The target was a SWIM-type domain-containing protein from Methanomicrobiales.

Target sequence: MDVTGFFTRLQEEGELTPFLRDEIIRIFGDRGRKALKALDERRVKKYRDFFVVVGTSDEYIVEDEFCSCPVYLYRGGGCWHVLAVKIAALTGDFEEYDLWYQDSWNAGSPADKQYLS

Starting nanobody (VHH), numbered sequentially along the chain: QVQLQESGGGLVQAGGSLRLSCTTSGFTDDTFAMSWFRQAPGEEREFVGAIRIINGRTDYADSVKGRFTISRDNAKNTFYLQMNSLKTEDTAVYYCAKLVHDSSGGRHGIYNYWGQGTQVTVSS

Structure prediction before any mutation:
């Protein structure tokens, strides 16, 4: 099935069946495989303001079709993080936190990036 | 180096209104949100609200929802916090913050730049 048909079917079913998992890999290839692994590992998180996808060494903000990852920022699309969030939003496969992502930091006082680590 | 400058703080009677401004040196491609926080004496810093740069969506803390409004003026690189129906509990130092993703470093690759703060005092 095509991309539109896939998301229509996924929305109707509301869960990842073995058939739909196979379709993700067939349609999206390596992006599909990475998205499925992230969902299975509970790496999609929903905060009050953003979805967040936890990677190997970093976290990425996802909102609508936007992602803060290098692939999206420099190529304008085609990252697996957006795909993972689109699937999770239809299936509920995410960890939900009742807090603002911006509040999850123990932020320092200065307006310089090194103070957040 | 990003610079944030708050202004517009002062003394206001309960039920009154005040508009805070936050001027920035500009927006970068990696800016995701501009936000307001506040801190009362002896309290931890509290999220007030934010505007998401990529889509203009706003988020507000439950304690201010319906009373405070965030807006922006791109031509002046300025963000505003319009505060209406002020209560004595709104007394605090208000901080502007800029949420930026840096793929080169940081604990989560995400950080805030903070302004110096502006005092808001609401008298009964």
């Amino acid at each position: 099935m095509d991309v539109t048909g896939f998301f229509t079917r996924l929305q109707e079913e509301g869960e990842l069946t073995p058939f739909l998992r196979d379709e993700i890999i067939r349609i999206f290839g390596d992006r599909g495989r990475k998205a499925l692994k992230a969902l299975d590992e509970r790496r999609v998180k929903k905060y009050r303001d953003f979805f967040v996808v936890v990677g190997t060494s970093d976290e990425y903000i996802v909102e609508d079709e936007f992602c803060s990852c290098p692939v999206y920022l420099y190529r304008g699309g085609g990252c697996w993080h957006v795909l993972a969030v689109k699937i999770a939003a239809l299936t509920g496969d995410f960890e939900e936190y009742d807090l603002w992502y911006q509040d999850s930091w123990n932020a320092g006082s200065p307006a310089d990036k090194q103070y957040l680590s | 180096q990003v610079q944030l400058q708050e202004s517009g703080g002062g003394l206001v009677q309960a039920g009154g209104s005040l508009r805070l401004s936050c001027t920035t040196s500009g927006f970068t491609d990696d800016t995701f949100a501009m936000s307001w926080f506040r801190q009362a004496p002896g309290e931890e810093r509290e999220f007030v609200g934010a505007i998401r740069i990529i889509n203009g969506r706003t988020d507000y803390a439950d304690s201010v929802k319906g009373r405070f409004t965030i807006s922006r003026d791109n031509a002046k690189n300025t963000f505003y916090l319009q505060m209406n129906s002020l209560k004595t509990e709104d007394t605090a130092v208000y901080y502007c913050a800029k949420l930026v993703h840096d793929s080169s470093g940081g604990r989560h690759g995400i950080y805030n730049y903070w302004g110096q703060g502006t005092q808001v005092t609401v008298s009964s």

All structures and binding effects described here were computed, and confirming them would take experiments.

## Variant 1: R107M

R107M replaced an arginine in the binder's CDR3 with an uncharged methionine. The starting design, which served as the first baseline, could not be placed reliably on the target, so the contacts of R107 were unknown. The swap was predicted to be harmless but brought no gain, and it was not kept. M107 found no consistent partner on the target.

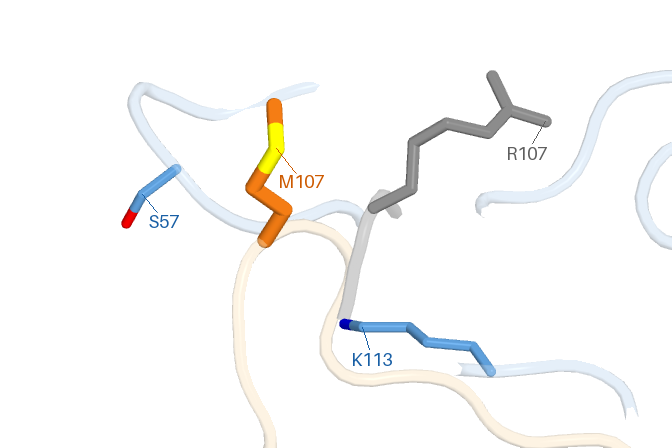
R107M near target S57 and K113, with the old binder laid onto the new pose; the old side chain is gray, the new one orange and target residues blue. Throughout, dashed lines are the polar contacts of just the one model drawn; the text counts only contacts that most of the models share.

## Variant 2: R52L+D59E+G109D

R52L+D59E+G109D removed a positive charge and lengthened an acid in CDR2, and added an acid to CDR3. None of the old residues had known contacts. The variant ranked worse than the baseline. Its placement was also uncertain, so neither the more negative charge nor any single swap could be blamed.

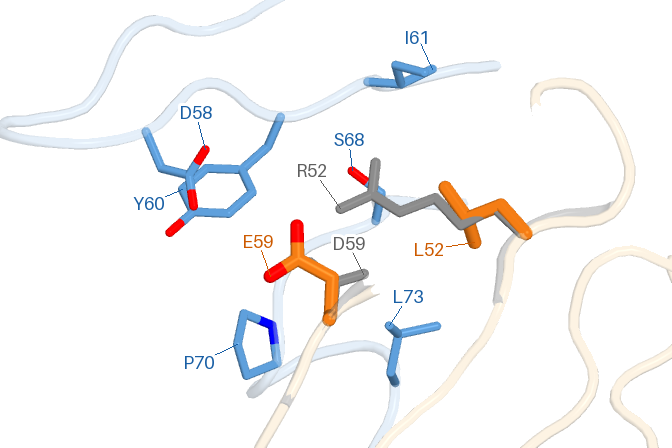
R52L and D59E with target D58, Y60, I61, S68, P70 and L73, the old binder overlaid on the new pose.

## Variant 3: N112W

N112W put a large aromatic ring near the end of CDR3, in place of an asparagine whose partners were undefined. This was expected to hurt binding, and the baseline stayed. The variant had no dependable pose from which to read a cause.

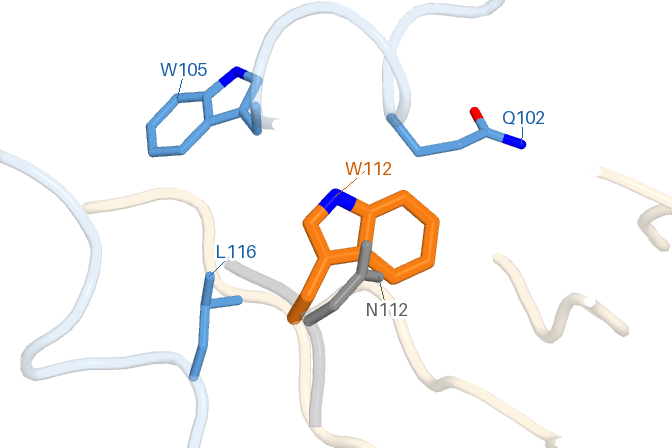
N112W beside target Q102, W105 and L116.

## Variant 4: R57Q

R57Q exchanged a CDR2 arginine, also without assigned contacts, for a polar but neutral glutamine. The swap was predicted to diminish binding and was dropped. Q57 could not be located with confidence, leaving the loss of positive charge as only a tentative explanation.

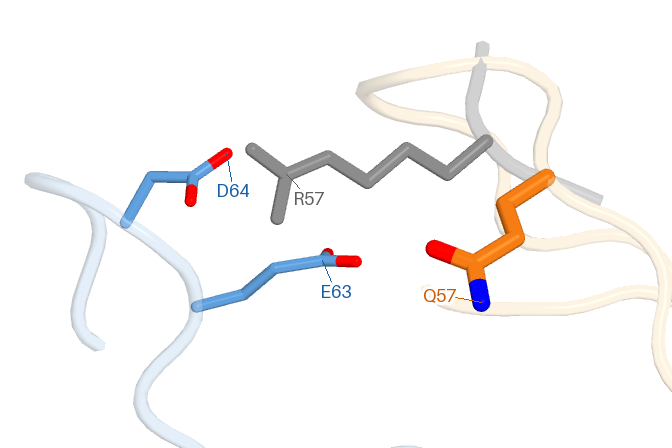
R57Q with target E63 and D64.

## Variant 5: R52Y

R52Y traded a flexible, charged CDR2 side chain of unknown contacts for an aromatic one. It ranked worse, and R52 was retained. The binding geometry remained unresolved, although the result suggested that a ring was a poor substitute for this arginine.

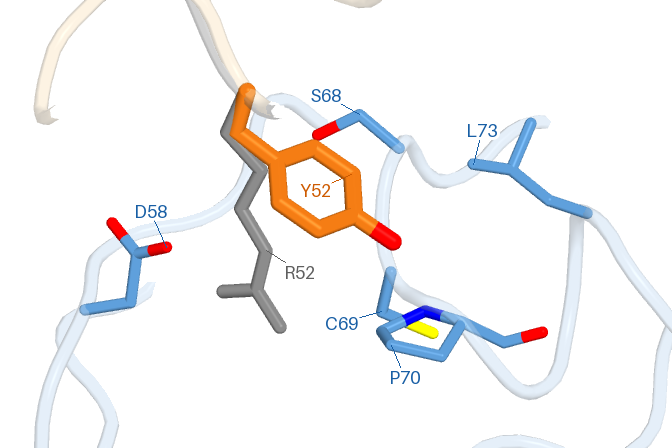
R52Y with target D58, S68, C69, P70 and L73, the old binder superposed on the new pose.

## Variant 6: I54Y

I54Y replaced a branched aliphatic residue in CDR2 with tyrosine. What I54 touched was unknown. The swap was predicted to boost binding, and the variant became the baseline.

The complex now had a credible pose, in which binder Y54 lay against target F66 and hydrogen-bonded to target E63. Tyrosine may have reached the F66 ring more easily than isoleucine, which branches close to the backbone. How much the hydrogen bond added was unclear.

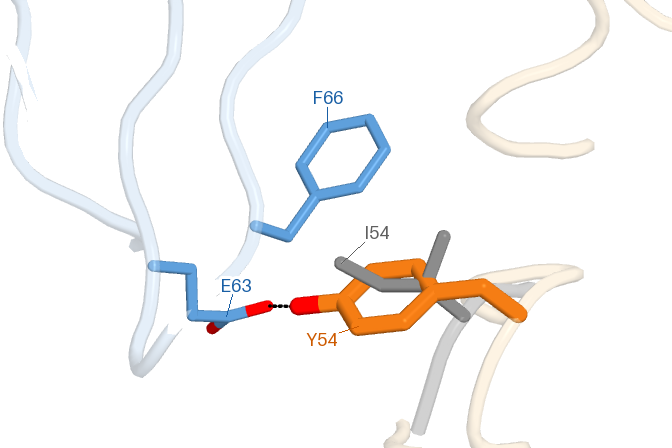
I54Y with target E63 and F66.

## Variant 7: S35F

S35F introduced a bulky ring into CDR1, where the serine had hydrogen-bonded to target Q102. The variant ranked far worse and was discarded. It no longer settled into a reliable pose. Phenylalanine cannot make that side-chain bond, but its size was probably the greater problem, since this position usually has little room beside the base of CDR3.

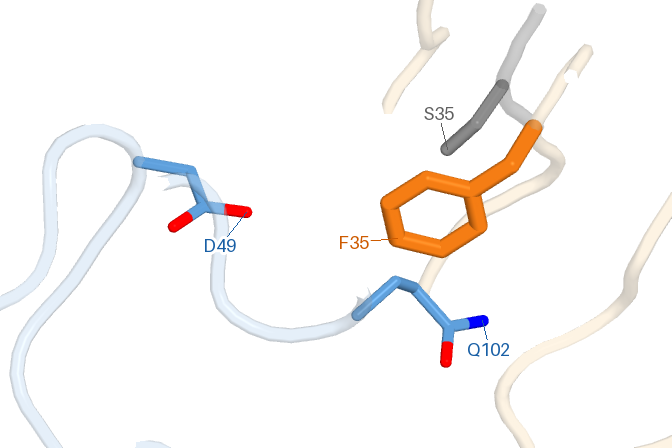
S35F with target D49 and Q102.

## Variant 8: S35Y+R52H+R57Q

S35Y+R52H+R57Q changed the same serine along with two CDR2 arginines. In the baseline, binder R52 formed a salt bridge with target E63, hydrogen-bonded to the backbone of D49 and rested on F50. Binder R57 lay against target E63 and formed salt bridges with it and D64.

The combination was predicted to be harmful and was not adopted. No trustworthy pose remained. Crowding at position 35 and lost charge pairing with the target's acidic patch were both plausible causes, but they could not be separated.

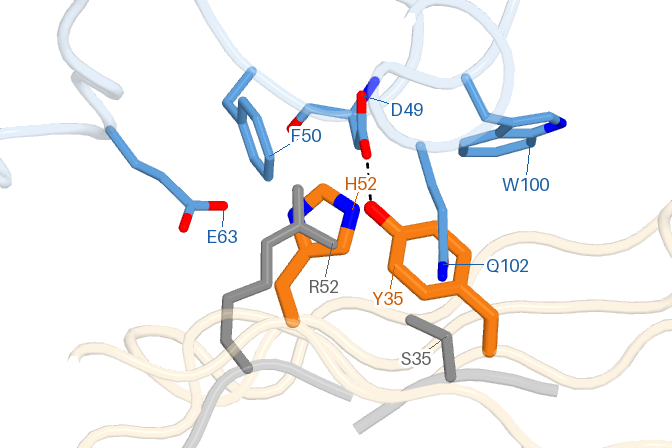
R52H and S35Y with target D49, F50, E63, W100 and Q102.

## Variant 9: R52E

R52E reversed the charge of the CDR2 arginine that touched target D49, F50 and E63. It was predicted to diminish binding sharply, so the baseline stood. The model could no longer position the binder with confidence. A glutamate would likely be repelled by target E63, and the earlier leucine, tyrosine and histidine variants also fitted a preference for a long, positive side chain here.

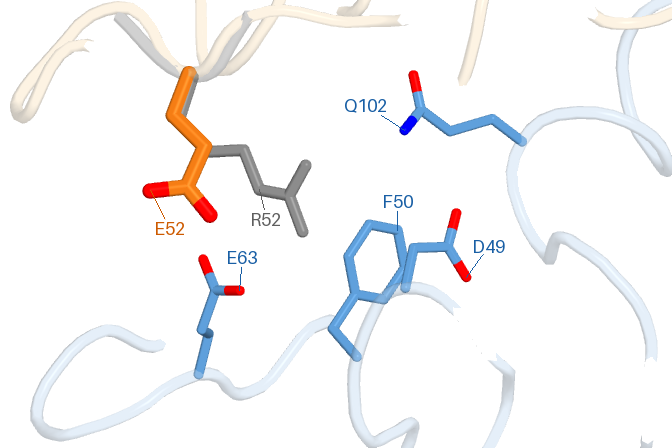
R52E with target D49, F50, E63 and Q102, the variant laid onto the baseline pose.

## Variant 10: N55G

N55G removed the side chain of a CDR2 residue that only grazed target E63. The variant ranked worse and was set aside. Its pose was uncertain, which so faint a contact hardly explained. Glycine may have loosened the loop that presented binder R52, Y54 and R57.

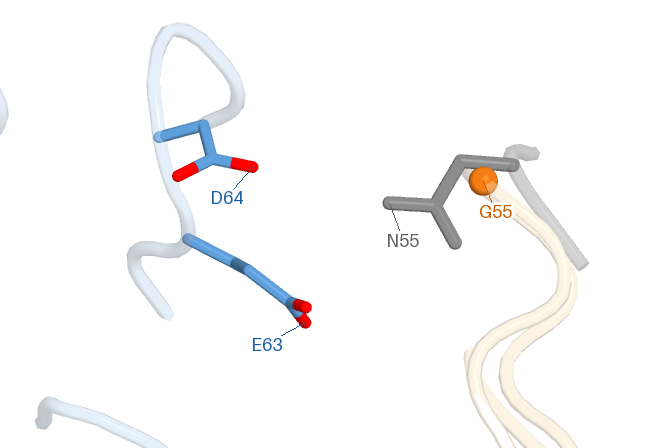
N55G near target E63 and D64.

## Variant 11: R57V+L99H+H101L

R57V+L99H+H101L altered both CDR2 and CDR3. Binder R57 had paired with target E63 and D64, L99 had sat against target Q102, and H101 had contacted target S68 and the helical residue L73.

Together the swaps were expected to hurt binding badly, and none was kept. New contacts could not be assigned. Valine cannot form salt bridges, and the CDR3 swaps exchanged polar and nonpolar character at two contact points, so any of the three could have contributed.

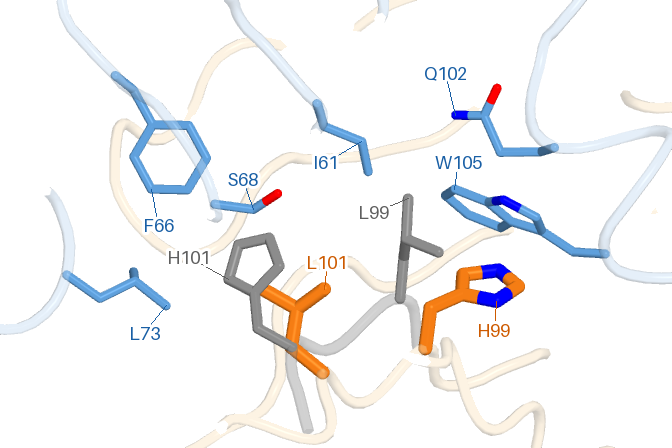
H101L and L99H with target I61, F66, S68, L73, Q102 and W105.

## Variant 12: N112W

N112W was tried again, now on the baseline carrying Y54, where the CDR3 asparagine lightly brushed target Q102 and W105. It ranked about level with the baseline and was not carried forward.

W112 packed against target Q102, W105 and Q114, and its backbone hydrogen-bonded to the backbone of target K113 and Y115. Meanwhile, binder I110 lost its contact with target W105, which may have offset the gains. Despite the larger contact surface here, tryptophan had improved the ranking in neither background.

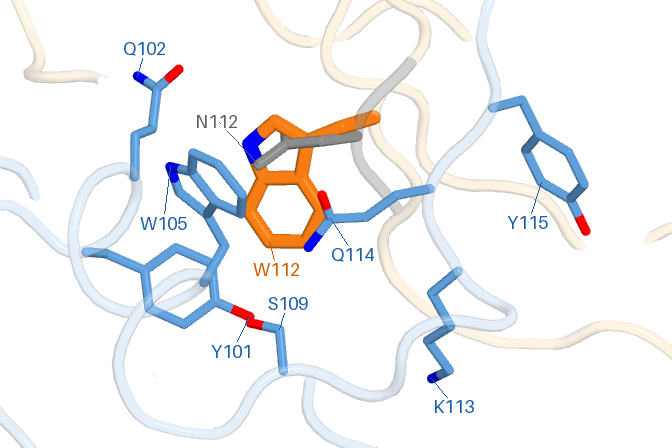
N112W among target residues including Q102, W105, K113, Q114 and Y115.

## Variant 13: G106T

G106T added a small, branched side chain to a CDR3 position that had no lasting contact with the target. The swap was predicted to be helpful and joined I54Y in the baseline.

T106 made no stable contact either, and binder Y111 ceased to pack against target Y115. The contacts therefore did not explain the gain. Threonine allows fewer backbone conformations than glycine and might have steadied the loop.

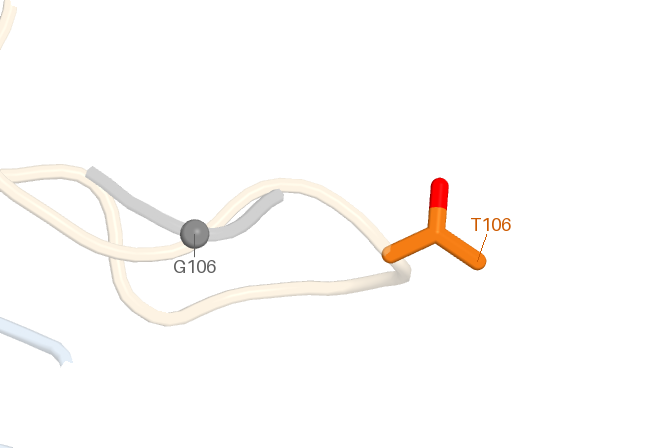
G106T with the old binder laid onto the new pose and no target residue near enough to draw.

## Variant 14: Y54L+D59R+H101W

Y54L+D59R+H101W changed three contact residues. In CDR2, Y54 had touched target F66 and hydrogen-bonded to the side chain and backbone of E63, while D59 had leaned on target W100. In CDR3, H101 had met target S68 and L73. The variant ranked far worse, leaving the baseline unchanged.

The binder moved on the target. L54 kept the F66 contact without the hydrogen bonds. R59 left W100, lay against target D49 and bonded to the backbone of target R48 and D49. W101 touched target F66 as well as S68 and L73. The larger residues at 59 and 101 may have forced a less favorable fit, although no swap was isolated.

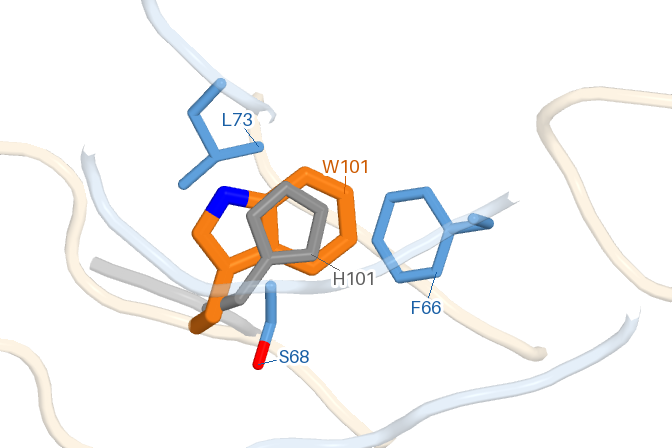
H101W with target F66, S68 and L73.

## Variant 15: S35T+Y54L+A97G

S35T+Y54L+A97G made one swap in each CDR. Binder S35 had hydrogen-bonded to target Q102, A97 had just reached that same glutamine, and Y54 had engaged target E63 and F66. The set was predicted to be harmless overall, but it did not replace the baseline.

In a shifted pose, T35 packed against Q102, L54 retained F66, and G97 had no regular partner. Binder F32 gained contact with target E63, R45 a backbone hydrogen bond to target N106, and Y111 contact with target K113, while I110 lost target W105. Packing on F66 thus seemed to matter more at position 54 than the hydrogen bonds, unless the new contacts compensated. The tolerance of threonine fitted a size limit at position 35.

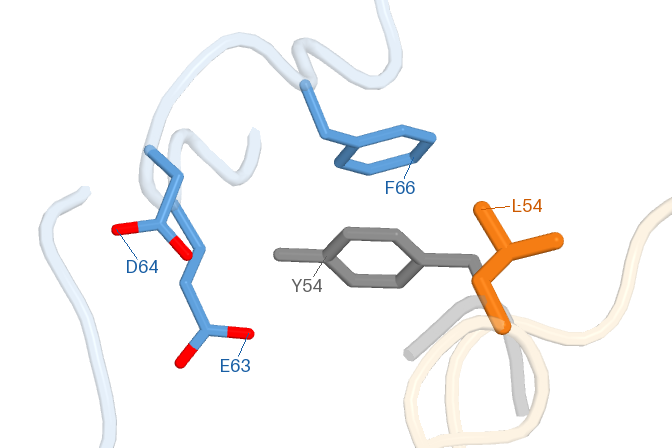
Y54L with target E63, D64 and F66.

## Variant 16: A33S+H108N+G109R

A33S+H108N+G109R combined a CDR1 swap with two adjacent ones in CDR3. A33 had no persistent target contact, and H108 and G109 only skimmed target D58. The variant ranked better, and all three swaps entered the baseline.

N108 nestled against target D58 and Y60, making a backbone hydrogen bond to D58 and a hydrogen bond to Y60. S33 scarcely reached target Q102, and R109 had no steady partner. As the pose adjusted, binder F37 met target W100, R45 formed a salt bridge with target D103, and A97 packed against target Q102. Binder S35 lost its bond to Q102, and D59 its contact with W100. The compact amide of N108 plausibly suited the start of the target's strand, but the gain belonged to the set as a whole.

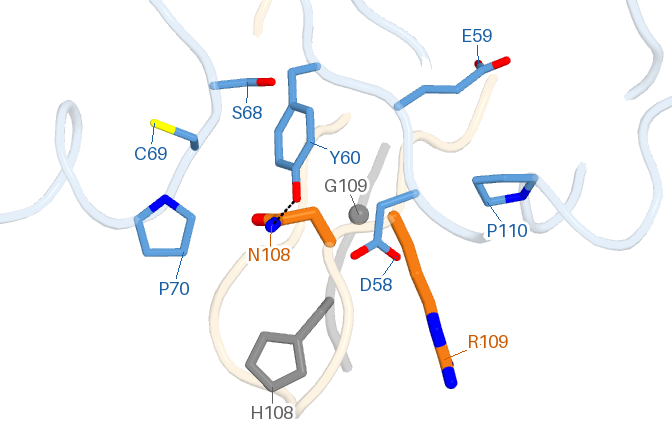
H108N and G109R with target residues including D58, E59, Y60 and S68.

## Variant 17: F32Y+R107G+Y111R

F32Y+R107G+Y111R added a hydroxyl in CDR1 and relocated a positive charge within CDR3. Binder F32 had sat among target F50, I61 and F66. R107 had touched target S57 and bonded to its backbone, while Y111 had no stable contact. This combination was predicted to be very harmful and was dropped.

Y32 kept its hydrophobic neighbors and hydrogen-bonded to target E63, G107 merely grazed target D58, and R111 remained unengaged. The pose shifted, giving binder S35 and R45 hydrogen bonds to target Q102 and N106, respectively, and bringing L99 against target I61. R52 lost its packing on target E63, as did A97 on Q102. Burying a hydroxyl or losing the hold on S57 could have outweighed the added bonds.

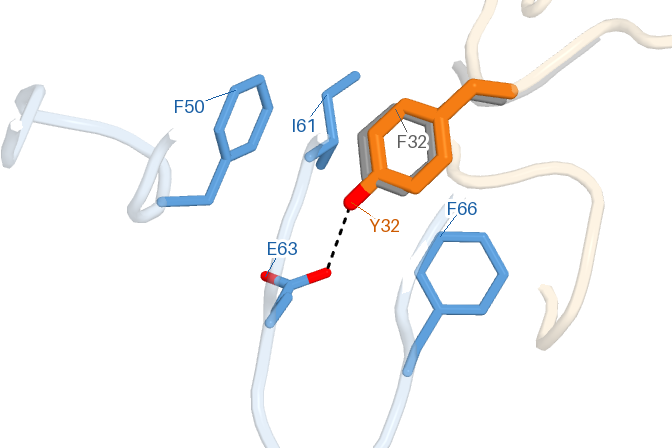
F32Y with target F50, I61, E63 and F66.

## Variant 18: R57I+L99F+I110V

R57I+L99F+I110V replaced the CDR2 arginine paired with target E63 and D64 and resized two CDR3 residues. L99 had contacted target F50, Y101 and Q102, and I110 had lain along target E59, Y60 and I61 and against Y101.

The swaps were expected to hurt binding greatly, and the baseline was retained. No convincing pose emerged. Lost salt bridges would fit the other R57 variants, though crowding by F99 or looser packing by V110 was also possible.

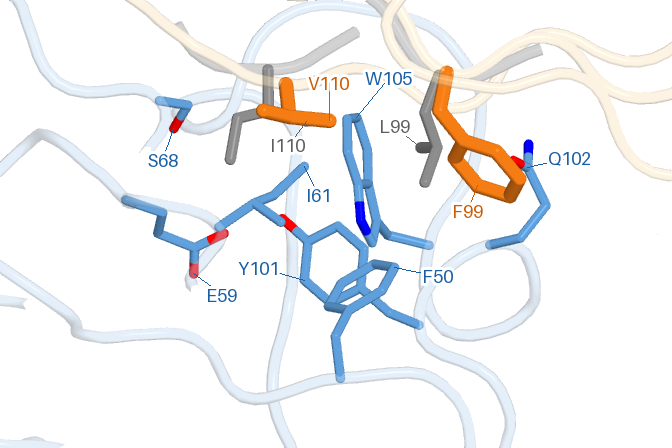
I110V and L99F with target residues including F50, E59, I61, Y101 and Q102, the variant laid onto the baseline pose.

## The resulting design

The best design carried A33S+I54Y+G106T+H108N+G109R. It ranked far better than the start, and its interface was predicted with moderate confidence.

Final sequence: QVQLQESGGGLVQAGGSLRLSCTTSGFTDDTFSMSWFRQAPGEEREFVGAIRIYNGRTDYADSVKGRFTISRDNAKNTFYLQMNSLKTEDTAVYYCAKLVHDSSGTRNRIYNYWGQGTQVTVSS

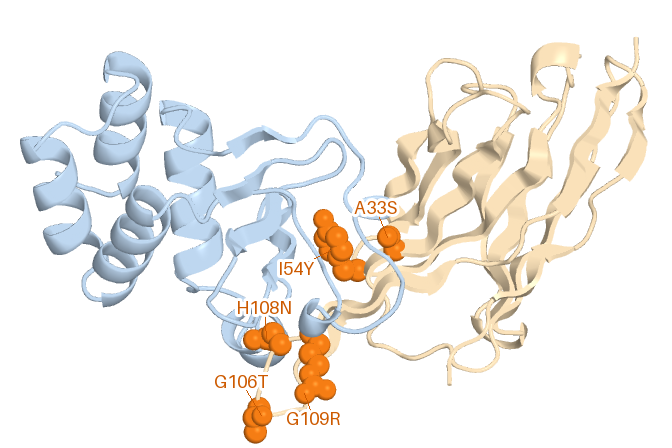
The whole final complex, with the target pale blue, the binder pale orange and side chains that differ from the start shown as orange spheres.

The predictions favored arginines at binder positions 52 and 57, facing the acidic patch of target E63 and D64. Beside them, they favored hydrophobic packing, with F32 against target F50, I61 and F66, and Y54 against F66. Leucine at 54 was tolerated in one combination.

In CDR3, the preferred design used aliphatic L99 and I110 around target Y101, H101 against target S68 and L73, and hydrogen-bonding R107 and N108 along target S57, D58 and Y60. Support for these came mostly from combined swaps. Threonine was preferred to glycine at 106 despite having no steady contact. Framework residues F37, R45, F47 and W114, never varied, covered target W100, Q102 and D103.

The predictions argued against aromatic bulk at binder position 35, glycine at 55 and replacing either CDR2 arginine, especially with an acid at 52. They also gave no reason to enlarge N112, where added contacts brought no predicted gain in binding.